# Side-chain changes in a minibinder against ribosomal protein L18e

The target was archaeal 50S ribosomal protein L18e: MEKMKHGPENIQTLKLVTKLNKKKGLWRRVSEILCASRRRRPEMNVGRLARVTKAGDIAVLPGKLLSGGEIGHAVTIGCMGASAAAKKKVEAAKGKVVALAVLFEKHADGKGVRLLK

The starting design was a 66-residue minibinder: HGGMTPEELAEARELIRETLEIIAEFSSDLQKSEDPEDARDTARVLAWVTRNFRDFLGEVERRLAA

Co-folded model of the target and the binder:
């Protein structure tokens, strides 16, 4: 894989952050988390996702979804990344895992979206 | 395994142009801002983008020198 060795952000992440920063409320707070540092980005297991959400929730995780635990209800979650196993578990519970940019396009005003850390 | 391919160079050139456009937009927003808290947030993002851009250019330069 021919990735550059230093940790400059992917240009798509830079473009996303600048769009989020122009919003107020939730998406501005998401941009602040992404700007802080990559190591401060949250990581959340599916089991914790299940404990902090309800069926039908729409959530944003400005970090990575990991596969630990189980979820038994539908959640639409936008994140920076998810393991293949985490994605499968969420989808098995009739939920969706989408990219942050996709969630932003559908919910630009932030209404009804929960910020997860 | 060395240097940058023509495709990588073309991609880098586009990323540079796009990033400079972002920097120009945020610089303009900062100049127009009348809310000190909004100006601080705009300046913070501008600094973050600029730092990442500098690091990106450094990596391009290192790969071209290889």
């Amino acid at each position: 894989m021919e990735k550059m060795k230093h940790g400059p952000e992917n240009i798509q992440t830079l473009k996303l952050v600048t769009k989020l920063n122009k919003k107020k409320g939730l998406w501005r707070r998401v941009s602040e988390i992404l700007c802080a540092s990559r190591r401060r980005r949250p990581e959340m297991n599916v089991g914790r996702l299940a404990r902090v959400t309800k069926a039908g929730d729409i959530a944003v995780l400005p970090g990575k979804l990991l596969s630990g635990g189980e979820i038994g209800h539908a959640v639409t979650i936008g994140c920076m990344g998810a393991s293949a196993a985490a994605k499968k578990k969420v989808e098995a519970a009739k939920g969706k895992v989408v990219a942050l940019a996709v969630l932003f396009e559908k919910h630009a005003d932030g209404k009804g979206v929960r910020l997860l850390k | 395994h060395g240097g940058m391919t023509p495709e990588e160079l073309a991609e880098a050139r586009e990323l540079i142009r796009e990033t400079l456009e972002i920097i120009a937009e945020f610089s303009s927003d900062l100049q127009k801002s009348e809310d000190p808290e909004d100006a601080r947030d705009t300046a913070r993002v501008l600094a973050w983008v600029t730092r990442n851009f500098r690091d990106f250019l450094g990596e391009v330069e290192r790969r071209l020198a290889a």

The site was a largely helical face of the target, with nonpolar Ile11, Leu14, Val17 and Cys35, polar Thr18 and Asn21, and charged Lys15, Lys22, Arg28 and Glu32. Beside it lay an N-terminal loop carrying Met4, His6, Pro8 and Glu9. The binder met this surface with two helices.

All structures here were computed, and every verdict on binding came from a prediction, not a measurement. Each design was made from the running best and compared with it.

## 1. V45L

With V45L, the design ranked worse than the start. Binder Val45, in helix 2, had rested against target Asn21. The leucine variant could not be placed reliably on the target, so crowding by the longer side chain is only a guess.

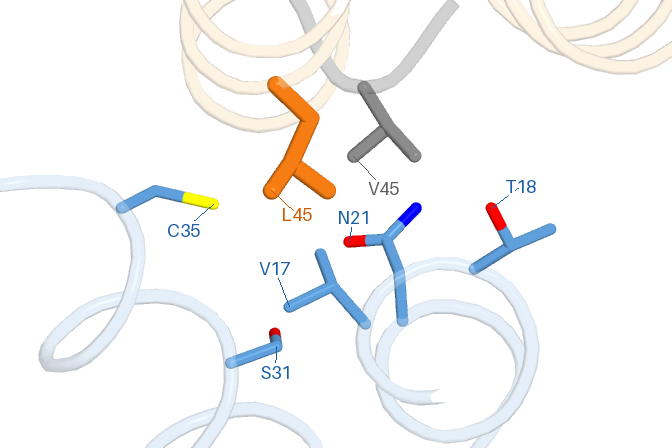
V45L is shown with the old side chain in gray, the new one in orange, and target residues including Val17, Asn21 and Cys35 in blue. Throughout, dashed lines are the polar contacts of just the one model drawn; the text counts only contacts that most of the models share.

## 2. D41S

D41S ranked far better and became the running best. In helix 2, binder Asp41 had formed a salt bridge with target Arg28 but also sat near the negative charge of target Glu32. Serine stayed against Arg28 and hydrogen-bonded to target Asn21 and Glu32. Replacing repulsion with hydrogen bonds probably outweighed the lost salt bridge. Nearby, target Cys35 gained contact with binder Val45 and lost its backbone hydrogen bond to binder Trp48.

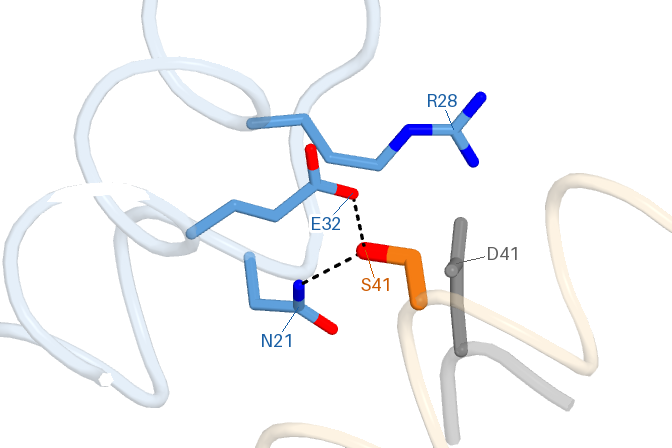
D41S appears with target Asn21, Arg28 and Glu32.

## 3. F26Y

The ranking hardly moved with F26Y, so it was not kept. Binder Phe26, in helix 1, lay against target Thr18 and Asn21. Tyrosine did likewise and added a hydrogen bond to the Thr18 backbone, which may only have repaid the cost of taking its hydroxyl out of water.

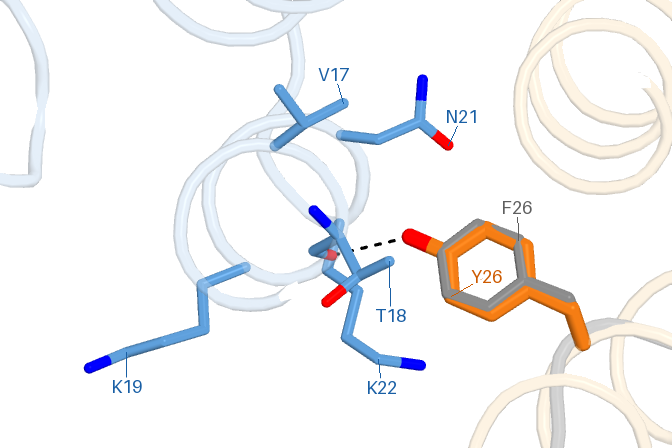
F26Y is drawn with target residues including Thr18, Asn21 and Lys22.

## 4. W48E+N52Y

W48E+N52Y was predicted to destabilize the complex. In helix 2, binder Trp48 had spanned target Glu9, Thr13, Leu14, Val17 and Cys35, whereas glutamate reached only Cys35. Binder Tyr52 touched target His6 and Leu14 but lacked the asparagine's hydrogen bond to the Glu9 backbone. Either loss could have mattered, and the pair was dropped.

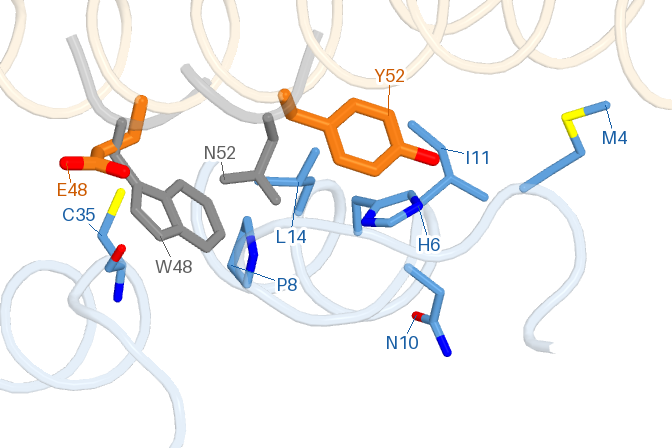
W48E+N52Y is shown with target residues including His6, Pro8, Leu14 and Cys35.

## 5. I22L

I22L was expected to enhance affinity and joined D41S in the running best. Binder Ile22, in helix 1, had touched target Thr18, and leucine reached target Leu14 as well. Moving the branch farther from the backbone apparently suited this nonpolar patch. Binder Arg44 also replaced Val45 against target Cys35.

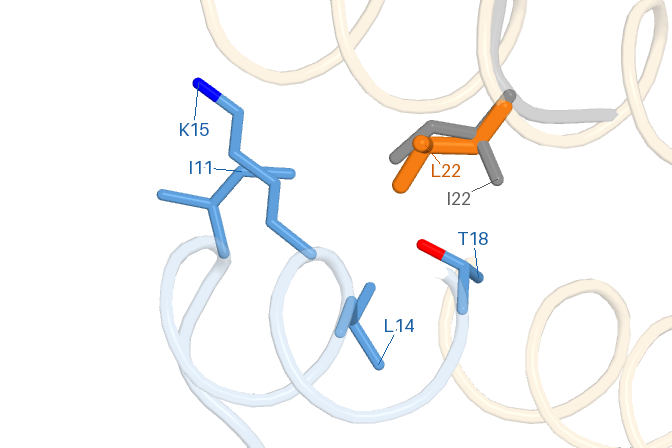
Target Ile11, Leu14, Lys15 and Thr18 are drawn around I22L.

## 6. W48V+R63V

The design carrying W48V+R63V ranked far worse. Binder Val48 retained only target Cys35 from the tryptophan's broad footprint, and binder Arg44 lost its contact there. Position 63, late in helix 2, had no lasting target contact before or after. That points toward position 48, although the changes were not separated.

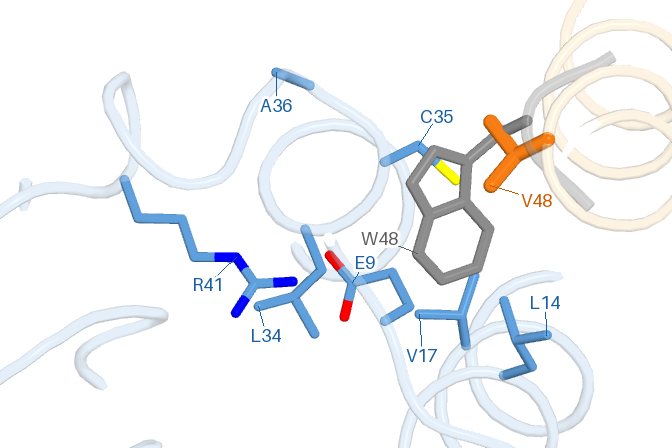
W48V is shown with target residues including Glu9, Leu14, Val17 and Cys35.

## 7. N52Q

N52Q ranked level with the running best, and asparagine stayed. Both amides at this helix 2 position lay against target Glu9 and Leu14, so the extra methylene seemed to be tolerated without adding anything.

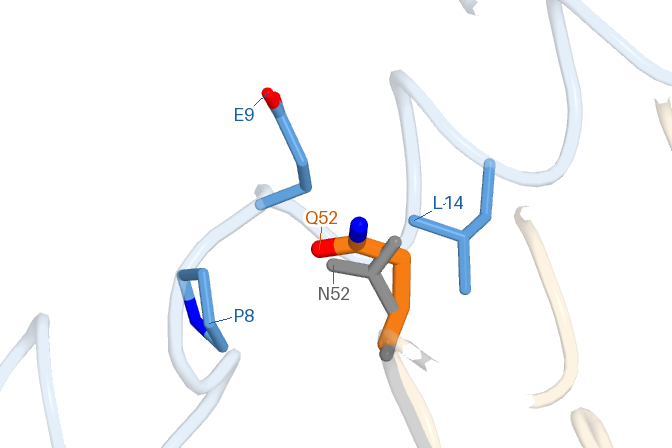
N52Q appears beside target Pro8, Glu9 and Leu14.

## 8. W48K

W48K was predicted to destabilize the complex severely. Binder Lys48 still touched target Glu9 and Cys35 but gave up Thr13, Leu14 and Val17, and it brought a positive charge near target Arg41. Binder Leu22 and Asn52 also lost contacts, while Val45 and Glu59 gained some. Poorer nonpolar coverage plus repulsion is the likely explanation.

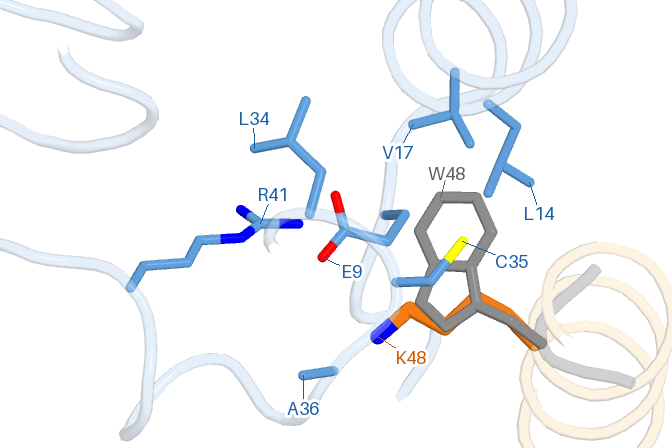
W48K is drawn with target residues including Leu14, Cys35 and Arg41.

## 9. E18F

E18F was expected to reduce affinity. In helix 1, binder Glu18 had leaned on target Ile11 and formed a salt bridge with target Lys15. Phenylalanine touched both but offered the lysine no hydrogen-bonding partner, a plausible cost. Among other rearrangements, binder Leu22 came away from target Leu14.

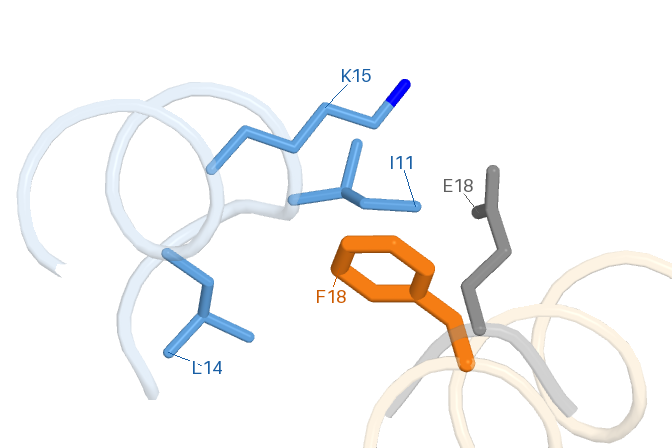
E18F is shown beside target Ile11, Leu14 and Lys15.

## 10. E8Y

E8Y made no real difference to the ranking and was left out. Binder Glu8, early in helix 1, only grazed target Met4, and tyrosine found no steady partner. Contact between binder Met4 and target Met4 disappeared without evident cost.

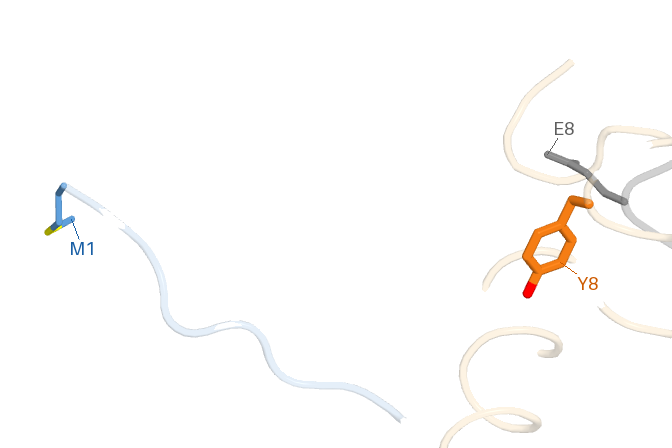
E8Y appears with target Met1.

## 11. R63K

With R63K, predicted affinity was essentially unchanged, and the running best stood. Binder Arg63 had no persistent target contact, and lysine merely brushed target Met4. The swap preserved the charge at the fringe of the interface.

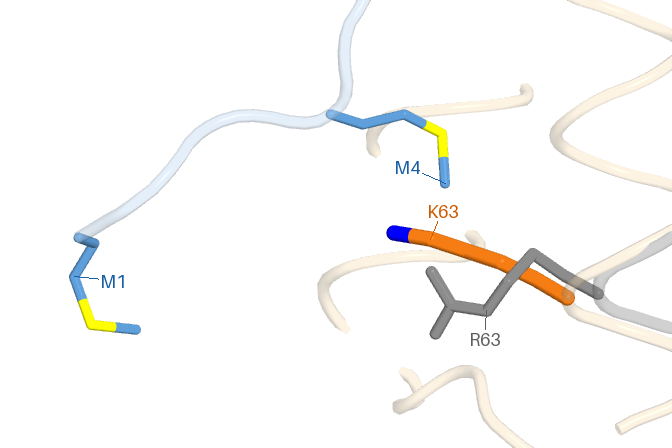
R63K is drawn with target Met1 and Met4.

## 12. E25Y+F56E

Together, E25Y+F56E ranked far worse. Binder Glu25, in helix 1, had formed a salt bridge with target Lys22, while binder Phe56, in helix 2, lay on target Met4. In the variant the binder shifted: its Tyr25 met target Ile11 and Lys15, and its Glu56 touched target His6 and paired with Arg39. Binder Leu15 and Glu18 moved from target Ile11 to the N-terminal loop. The new salt bridge evidently did not compensate, but neither change can be blamed alone.

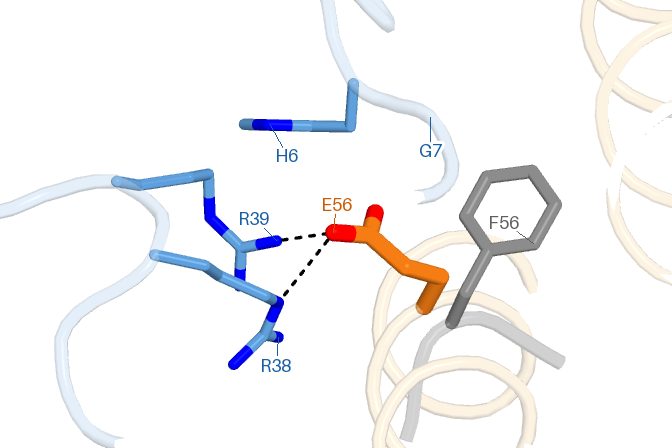
F56E is shown near target His6, Gly7, Arg38 and Arg39, with the old binder laid onto the new pose.

## 13. W48Y

W48Y ranked about even with the running best, which kept its tryptophan. Binder Tyr48 lost target Thr13 but still covered Glu9, Leu14, Val17 and Cys35, and it hydrogen-bonded to Glu9. Another aromatic ring could apparently do much the same job.

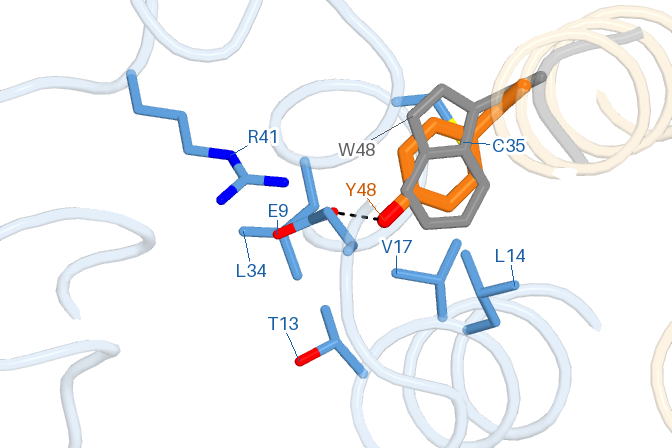
W48Y appears with target residues including Glu9, Leu14, Val17 and Cys35.

## 14. A12Y

Predicted stability stayed about the same with A12Y, which was not carried forward. Binder Ala12, in helix 1, was only just within reach of target Met4, and the much larger tyrosine made no consistent contact. Binder Met4 and Phe56 left target Met4, while binder Glu59 reached target Pro8, suggesting some latitude along this loop.

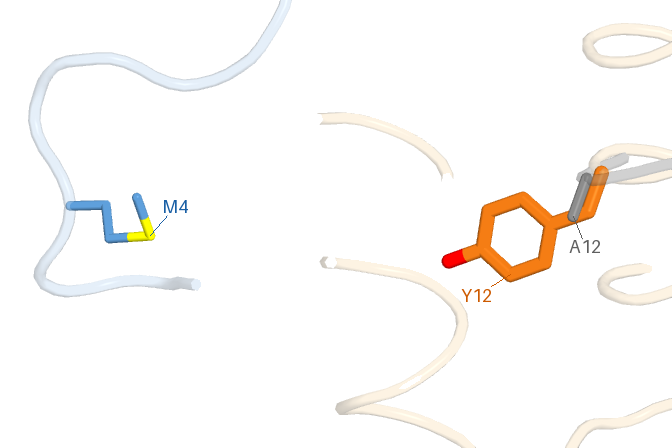
A12Y is drawn with target Met4.

## 15. D55Q

D55Q was neutral in the ranking and was set aside. Binder Asp55, in helix 2, had no regular partner on the target. Glutamine reached target Pro8, but this added loop contact seemed to count for little.

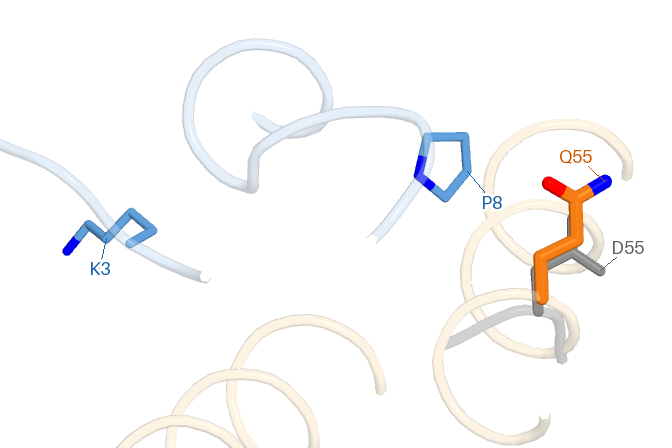
D55Q is shown with target Lys3 and Pro8.

## 16. W48M

The W48M design ranked worse. Binder Met48 lost target Thr13 but kept Glu9, Leu14, Val17 and Cys35. Tyrosine had touched the same residues without penalty, so coverage alone does not explain the result. A rigid ring may fit better than a flexible chain, and tyrosine's hydrogen bond may have helped.

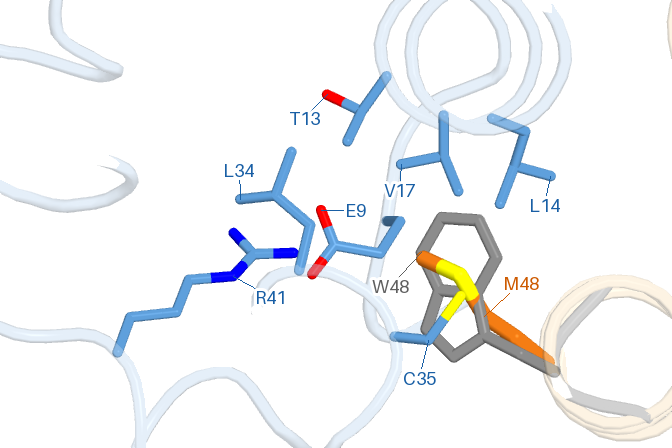
W48M appears among target residues including Thr13, Leu14, Val17 and Cys35.

## 17. D29W+V45L

D29W+V45L was expected to reduce affinity sharply. Binder Asp29, in helix 1, had formed a salt bridge with target Lys22, and binder Val45 had sat against target Val17 and Asn21. The modelled arrangement was too uncertain to read new contacts from. V45L had already ranked worse alone on the starting design, and losing the salt bridge may have added to that.

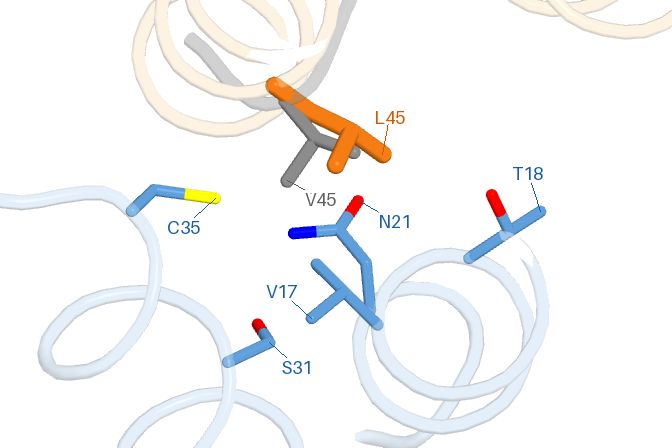
V45L is drawn with target residues including Val17, Thr18 and Asn21.

## 18. E18Q+F26N

E18Q+F26N was predicted to stabilize the complex and became the running best. In helix 1, binder Gln18 stayed on target Ile11 and replaced the salt bridge to target Lys15 with a hydrogen bond. Binder Asn26 traded the ring's contacts with target Thr18 and Asn21 for a hydrogen bond to Thr18.

Elsewhere, binder Glu25 reached target Thr18 and binder Thr42 hydrogen-bonded to target Asn21, while binder Ser41 lost its bond to target Glu32. Amides plausibly suited this polar stretch, but the credit belongs to the pair.

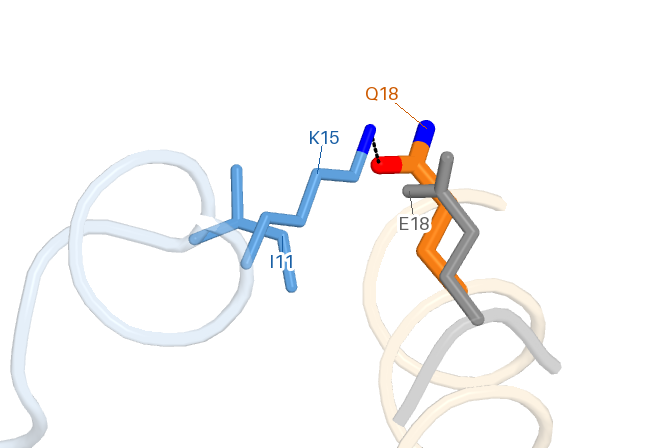
E18Q is shown with target Ile11 and Lys15.

## The overall best and what the target favors

The best design combined E18Q+I22L+F26N+D41S and ranked far better than the start, with a confidently predicted interface: HGGMTPEELAEARELIRQTLELIAENSSDLQKSEDPEDARSTARVLAWVTRNFRDFLGEVERRLAA

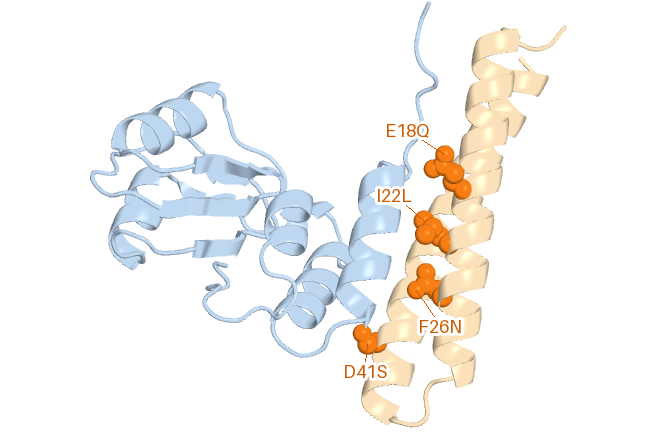
The final complex is shown with the target in pale blue, the binder in pale orange, and side chains that differ from the start as orange spheres.

The predictions favored an aromatic ring at binder position 48, covering target Leu14, Val17 and Cys35. Tryptophan and tyrosine served about equally, while methionine fell short and lysine fell far short. Leucine was preferred to isoleucine at binder position 22, and valine to leucine at 45.

Around that nonpolar center, they favored neutral hydrogen-bonding groups on the binder: serine at 41, where an acid sat close to target Glu32, and Gln18 together with Asn26, facing target Lys15 and Thr18. Phenylalanine at 18 was unfavorable. The best design also kept binder Glu25 and Asp29 paired with target Lys22, and binder Asp38 with target Arg28, though none of these acids was changed alone.

The single changes at peripheral binder positions 8, 12, 55 and 63 made little difference. On these predictions, the main things to avoid are losing the ring at 48, enlarging Val45 to leucine, and placing like charges beside target Glu32 or Arg41.